Reshaping a minibinder against sigma-54

The target is the RNA polymerase sigma-54 factor RpoN from a Gammaproteobacteria bacterium. Its site is a group of helices bearing nonpolar and charged side chains, with a polar loop alongside. A 67-residue minibinder lays two helices against this surface.

Target sequence: MFGHYGKSRQFKYDLESVWNRLYRVSYSLCHDAHLAADLVQSTVEAALVNKHTITDFTSLERWLFKVLVNRWRDHCRTRKYHTNVDDEINLAQLDTPDTNNELNETVMHIHTAMSKLREEHREVLSLIAVEGFSYNQVANILDLPIGTVMSRLYRSRKHLRQHLSNSESLPKQSGSNVRSIK

Starting binder sequence: MESLKNFLKEFKDFFSIILDYKQFKQHRKKRKKLFGKFFDDDEEEEEEKLKEKLKKVIKDLKRFLFE

Co-folded model of the target and the binder:
């Protein structure tokens, strides 16, 4: 069984089936469609290179998300060295309904609040909430004690609440009334 | 807790809908090139359904986040 899975048609189909799941997590980390796609492509390419060490779908799944997170972390390290682009979210990059009013602004505020989370909190929230991994699965993907995963999830929700409240409470400049959230 | 579980579900649905909109826009662009305005009414209805889903998810997400 070792090495057989990586040569099979099932491996190819499994890899294709995980693509959308990888992209959802990558997008929730990056808030940038192009970067998210690049990270997923890089992750899938790595799986093709290492396919002979992957033994089944559960191993493939765990391996792919681990590589994805590591590639995200590498990007964040490079970004912090050169520029701090995490602080900028604009409507042109968001795939939202074509309304230029309250709905688009609320979506922007949610993405902005997510982008202000620390990397380790954003990772845990994305893997658990967006992909639906269990605490044990996330602990294995991130190489963390399960208690650390749970505490990071708690803090990520708390910090998201704080960031979203701050973002939506700010009045617009010049000529606008104070915005209220219902 | 149930509040956390509900928050996580709505958070997942939020990102799913956002990505569905991306796919919808790509599909509409291809249709418009091939068929012009032939599907415009159908696409407006689909967009309204996605918009209503997004409004509901955002409302519930905020509710469960601030509980």
């Amino acid at each position: 069984m070792f090495g057989h899975y990586g040569k099979s048609r099932q491996f190819k189909y499994d890899l294709e089936s995980v693509w959308n799941r990888l992209y959802r997590v990558s997008y929730s980390l990056c808030h940038d469609a192009h970067l998210a796609a690049d990270l997923v492509q890089s992750t899938v390419e790595a799986a093709l290179v290492n396919k002979h060490t992957i033994t089944d779908f559960t191993s493939l799944e765990r391996w792919l998300f681990k590589v994805l997170v590591n590639r995200w972390r590498d990007h964040c390290r490079t970004r912090k060295y050169h520029t701090n682009v995490d602080d900028e979210i604009n409507l042109a990059q968001l795939d939202t309904p074509d309304t230029n009013n309250e709905l688009n602004e609320t979506v922007m505020h949610i993405h902005t609040a997510m982008s202000k989370l620390r990397e380790e909190h954003r990772e845990v929230l994305s893997l658990i909430a967006v992909e639906g991994f269990s605490y044990n699965q996330v602990a294995n993907i991130l190489d963390l004690p399960i208690g650390t995963v749970m505490s990071r999830l708690y803090r990520s929700r708390k910090h998201l609440r704080q960031h979203l409240s701050n973002s939506e409470s700010l009045p617009k400049q010049s000529g606008s009334n104070v915005r209220s959230i219902k | 807790m149930e509040s956390l579980k509900n928050f996580l579900k709505e958070f997942k649905d939020f990102f799913s809908i956002i990505l569905d909109y991306k796919q919808f826009k790509q599909h509409r662009k291809k249709r418009k090139k091939l068929f012009g305005k032939f599907f415009d009414d159908d696409e407006e209805e689909e967009e309204e359904k996605l918009k209503e889903k997004l409004k509901k998810v955002i409302k519930d997400l905020k509710r469960f986040l601030f509980e």

All structures and outcomes here are computed, and none has been tested in the laboratory. Each step mutates the working design, meaning the best binder so far, and is compared with it.

Problem 1. In binder helix 1, L8 touches target I128, A129 and L153, while F11 lies against target M114, L125, A129, V130 and L160. What follows from L8V with F11L?

Solution. The pair is predicted to be neutral and is not kept. V8 retains its partners, while L11 reaches only target L125 and A129. This nonpolar patch seems to accept smaller hydrophobic side chains.

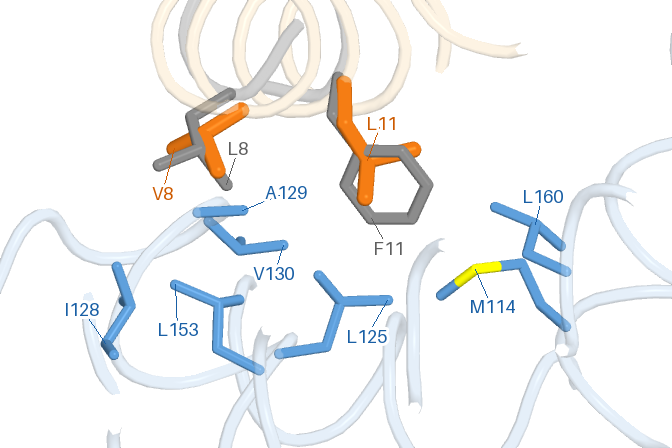
L8V and F11L near target M114, L125, A129 and L153, with old side chains gray, new ones orange and target residues blue. The close-ups each come from a single predicted structure, whose polar contacts are dashed; some don't hold up in repeat predictions, and the text doesn't count them.

Problem 2. Binder K25, in helix 1, hydrogen bonds to the backbone of target loop residue T96. What does K25Q do?

Solution. Computed binding is essentially unchanged, so K25 stays. Q25 finds no lasting partner, suggesting that the lysine's bond contributes little here.

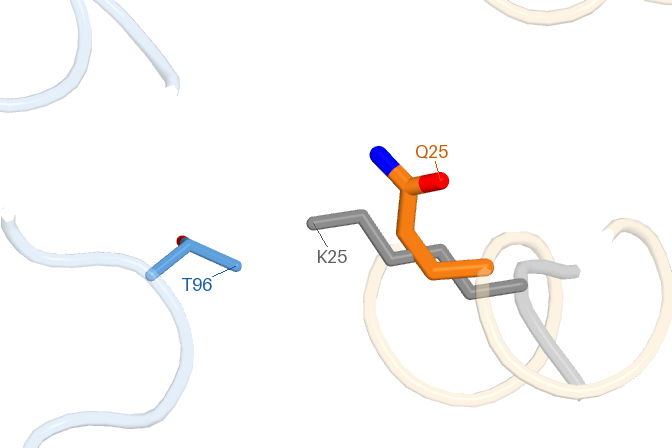
K25Q beside target T96.

Problem 3. Binder F7, in helix 1, rests on target R157 and L160, and binder K25 bonds to target T96. How do F7L and K25E fare?

Solution. They are predicted to impair binding and are dropped. The variant cannot be placed reliably, so its contacts are unknown. Either losing the ring or putting a negative charge near the acidic target loop could be responsible.

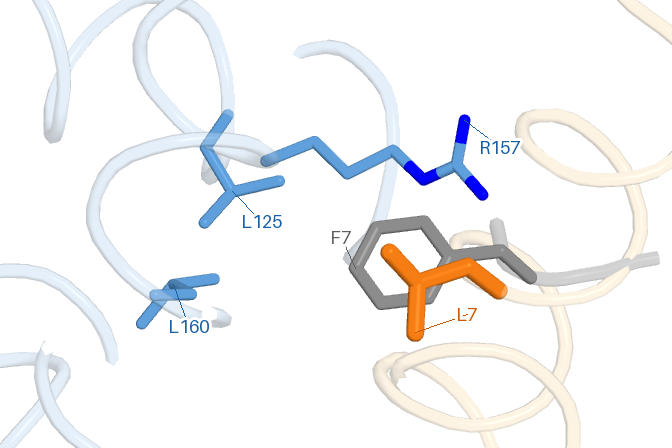
F7L with target L125, R157 and L160.

Problem 4. In binder helix 2, E47 grazes target P97 and K55 leans on target L103. What comes of E47R with K55M?

Solution. They are predicted to be tolerated, without gain, and are not adopted. R47 bonds to the backbone of target P97 and touches T99, while M55 still meets target L103. Added contact at a loop may barely repay the cost of immobilizing a long side chain.

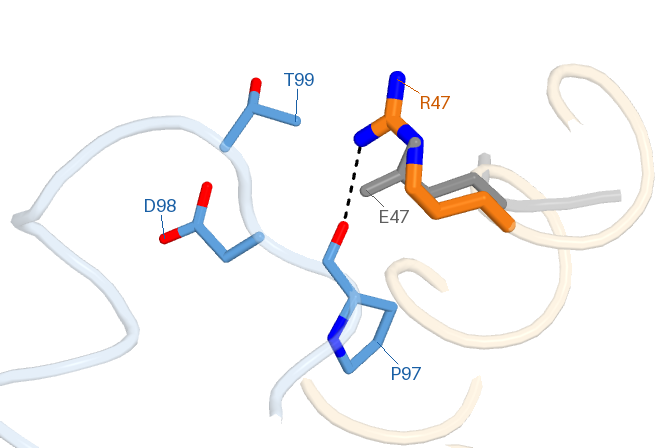
E47R beside target P97, D98 and T99.

Problem 5. Binder K62, in helix 2, forms a salt bridge with target E168. What is the effect of K62Y?

Solution. The variant is predicted to bind more tightly and becomes the working design. Y62 settles against target T106, I110 and L164. Covering this largely nonpolar surface with a ring is probably worth more than a salt bridge that competes with water.

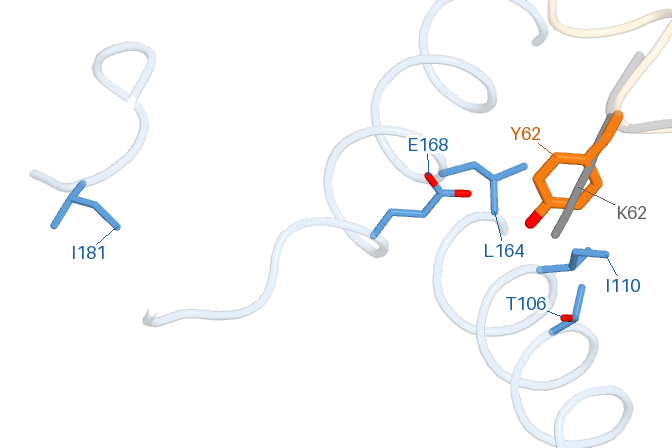
K62Y with target T106, I110, L164 and E168.

Problem 6. Binder F7 now touches target L125, R157 and L160, and binder L8 touches target A129 and L153. What happens with F7Q and L8V?

Solution. The pair is predicted to be severely damaging and is discarded. No dependable bound arrangement emerges. Since L8V is tolerated in step 1, suspicion falls on polar glutamine replacing a ring between target leucines, though F7Q is not tested alone.

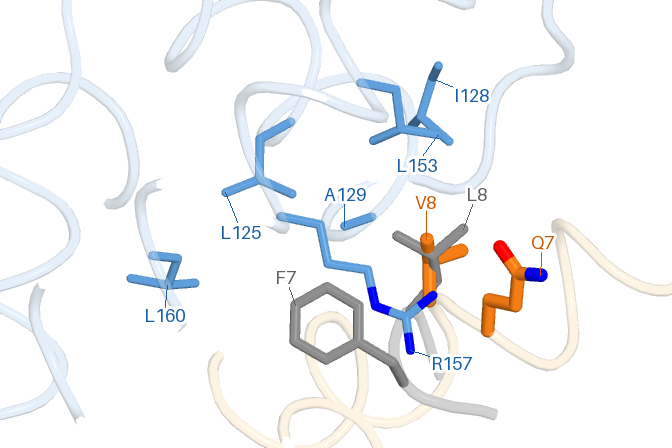
F7Q and L8V near target L125, A129, L153, R157 and L160.

Problem 7. Binder K22, in helix 1, touches target A33 and forms a salt bridge with D95. How does K22N fare?

Solution. It is predicted to be neutral, and K22 remains. N22 hydrogen bonds to target Y27, while binder L54 loses target P97. One polar interaction apparently substitutes for another.

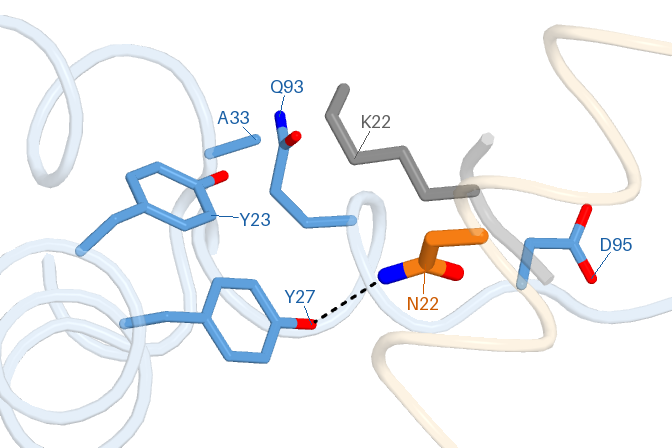
K22N with target Y27, A33 and D95.

Problem 8. Binder F7 contacts target L125, R157 and L160. Binder L65, late in helix 2, contacts target R157, L160 and R161, with a backbone hydrogen bond to R161. What do F7Y and L65I do?

Solution. Computed binding holds level, and neither is kept. Y7 preserves the ring's contacts and adds hydrogen bonds to target S156 and the R157 backbone. I65 trades target R157 for L164, and binder F11 and K12 lose target V130. Gains and losses may cancel.

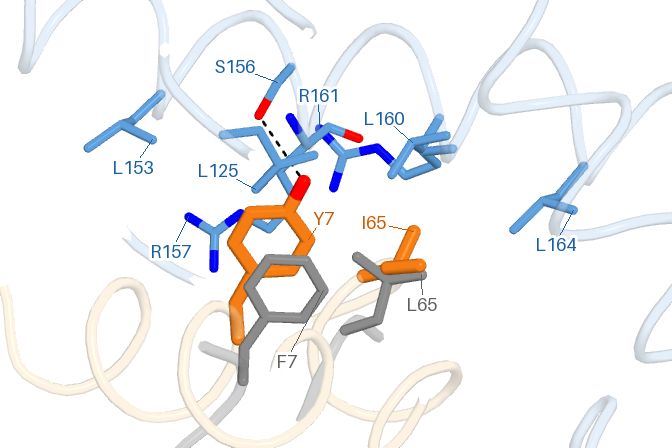
F7Y and L65I among target L125, S156, R157, L160, R161 and L164.

Problem 9. In binder helix 2, L54 meets target P97, L103 and V107, and I58 meets target T106 and I110. What results from L54M with I58L?

Solution. Computed binding goes down, so the working design stands. M54 touches only target L103, and L58 shifts to target L103 and T106, leaving I110. Both replacements are hydrophobic, so side-chain shape probably matters along this target helix.

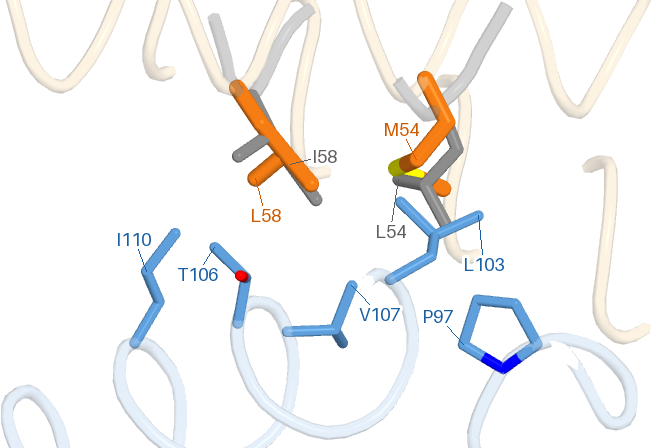
L54M and I58L with target P97, L103, T106, V107 and I110.

Problem 10. Binder Y62 covers target T106, I110 and L164, while the backbone of nearby binder F64 bonds to target R157. How do Y62W and F64H fare?

Solution. They are predicted to be deleterious and are set aside. H64 keeps the backbone bond, but W62 retains only target L164, and binder I58 loses target I110. Tryptophan may be too bulky here, although a cost from histidine cannot be excluded.

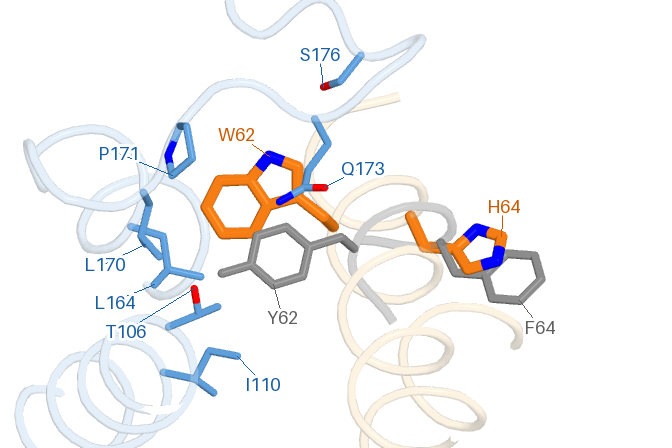
Y62W and F64H, shown with target T106, I110 and L164.

Problem 11. Binder F15, in helix 1, sits among target Y27, S28, H31, H111 and M114. Binder K51, in helix 2, touches target P97 and L103 and pairs with the charge of D98. What follows from F15Y and K51E?

Solution. The pair is predicted to be advantageous, and both join the working design. Y15 hydrogen bonds to target H31 and exchanges M114 for V130. E51 keeps only target L103, and several loop contacts lapse. The new hydroxyl's bond is a plausible source of the gain, but the mutations are not tested separately.

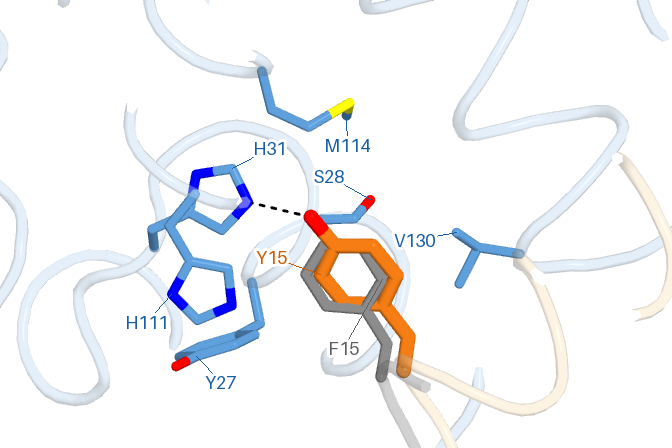
F15Y among target Y27, S28, H31, H111, M114 and V130.

Problem 12. Binder K25 now rests against target T96. What does K25Q do in this setting?

Solution. Computed binding goes up, and Q25 is carried forward. It touches target D98 and hydrogen bonds to its backbone, while binder Y21 regains target P97. The same mutation is neutral in step 2, so the intervening changes have probably altered how the loop meets the binder.

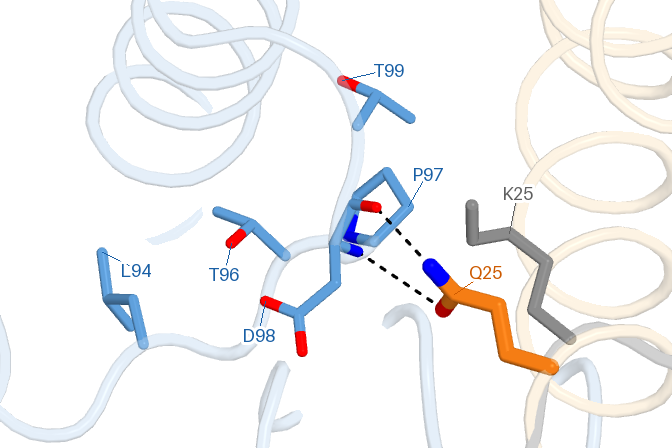
K25Q beside target T96, P97 and D98.

Problem 13. Binder L54 touches target L103, and binder Y62 now touches target I110, L164, L170 and P171. What comes of L54K with Y62Q?

Solution. The variant is predicted to bind far more weakly and is rejected. Its position on the target is too uncertain to assign contacts. Charged or polar groups facing these nonpolar patches would likely shed water without compensation, though each mutation's share is unknown.

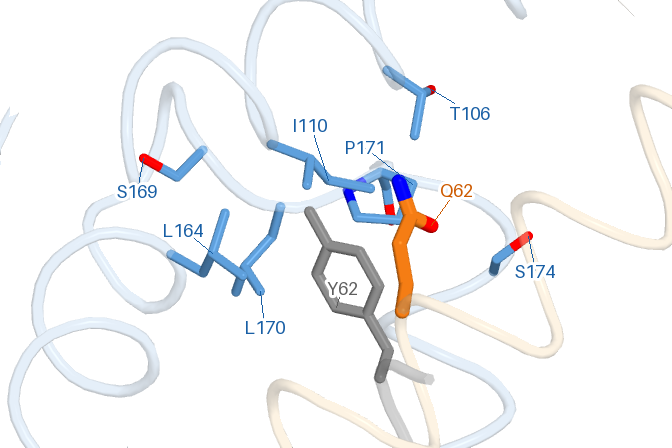
Y62Q, overlaid on the earlier design's pose, with target I110, L164, L170 and P171.

Problem 14. Binder L19, in helix 1, lies against target Y23, R24 and Y27. What is the effect of L19V?

Solution. It is predicted to impair binding, so L19 stays. V19 has the same partners, but binder Y15 loses target H111, binder K22 its salt bridge to target D95, and binder Q25 its bond to target D98. The local contacts do not explain the result; the shorter, beta-branched valine may shift or destabilize the helix.

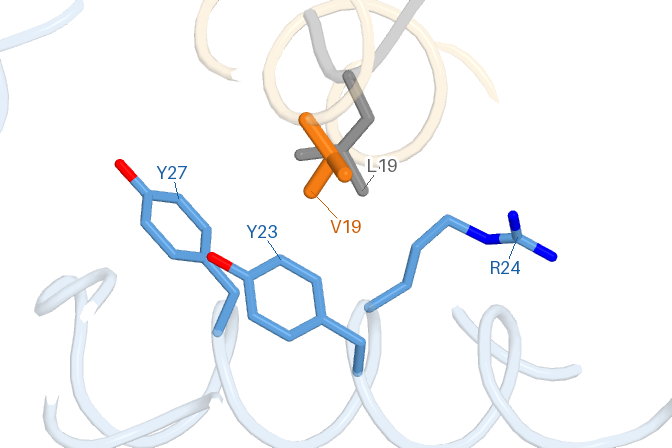
L19V against target Y23, R24 and Y27.

Problem 15. Binder F11 contacts target M114, L125, A129, V130 and L160, and binder Y62 contacts target I110, L164, L170 and P171. How do F11L and Y62F fare?

Solution. They are predicted to be neutral and are not retained. L11 again reaches only target L125 and A129, while F62 keeps the tyrosine's partners and adds target T106. The ring at 62 therefore seems more important than its hydroxyl.

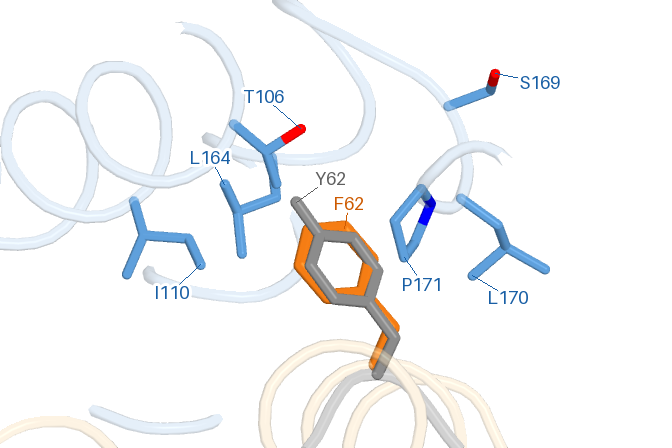
Y62F with target T106, I110, L164, L170 and P171.

Problem 16. In binder helix 1, I17 has no persistent target partner, and Y21 touches target P97 and T99. What happens with I17L and Y21L?

Solution. The pair is predicted to be beneficial and is kept. L17 still makes no stable contact, and L21 touches only target P97, so contacts do not explain the gain. Leucine's strong preference for helices may help.

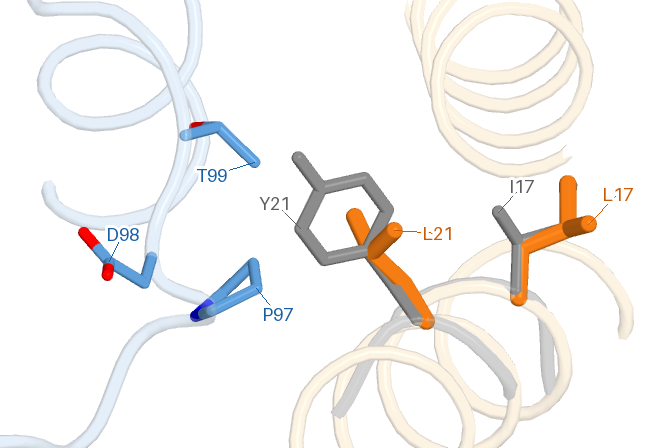
I17L and Y21L, shown with target P97, D98 and T99.

The best design overall carries F15Y, I17L, Y21L, K25Q, K51E and K62Y, and is predicted to bind far more tightly than the starting binder.

Final binder sequence: MESLKNFLKEFKDFYSLILDLKQFQQHRKKRKKLFGKFFDDDEEEEEEKLEEKLKKVIKDLYRFLFE

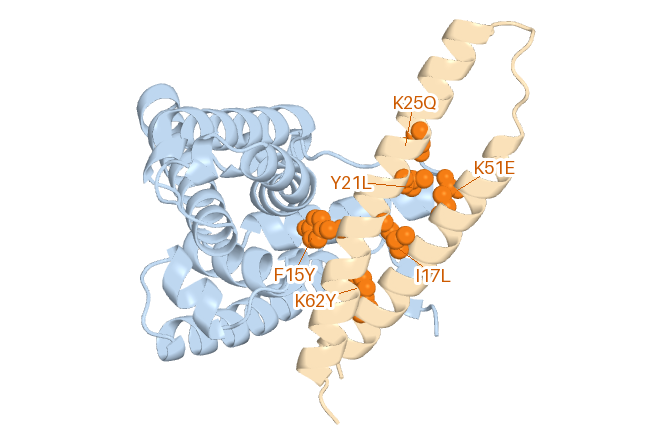
The final complex, with the target pale blue, the binder pale orange and side chains that differ from the start as orange spheres.

The predictions favor a broad hydrophobic face, carried by binder positions 7, 8, 11, 14, 15, 18 and 19 in helix 1 and 54, 58, 62, 65 and 66 in helix 2. They favor phenylalanine or tyrosine at 7, against target L125 and L160, and at 62, against target I110 and L164. Leucine suits 19 and 54 and isoleucine suits 58, while 8 and 11 accept smaller hydrophobic residues.

Around this face, the predictions favor binder Y15 bonding to target H31, introduced together with binder E51, and in that setting binder Q25 bonding to the target loop, along with the leucine pair at 17 and 21. Extra hydrogen bonds do not always raise computed binding. The predictions disfavor valine at 19 and, on the evidence of paired mutations, loss of the ring at 7, reshaped side chains at 54 and 58, tryptophan at 62, and lysine at 54 with glutamine at 62.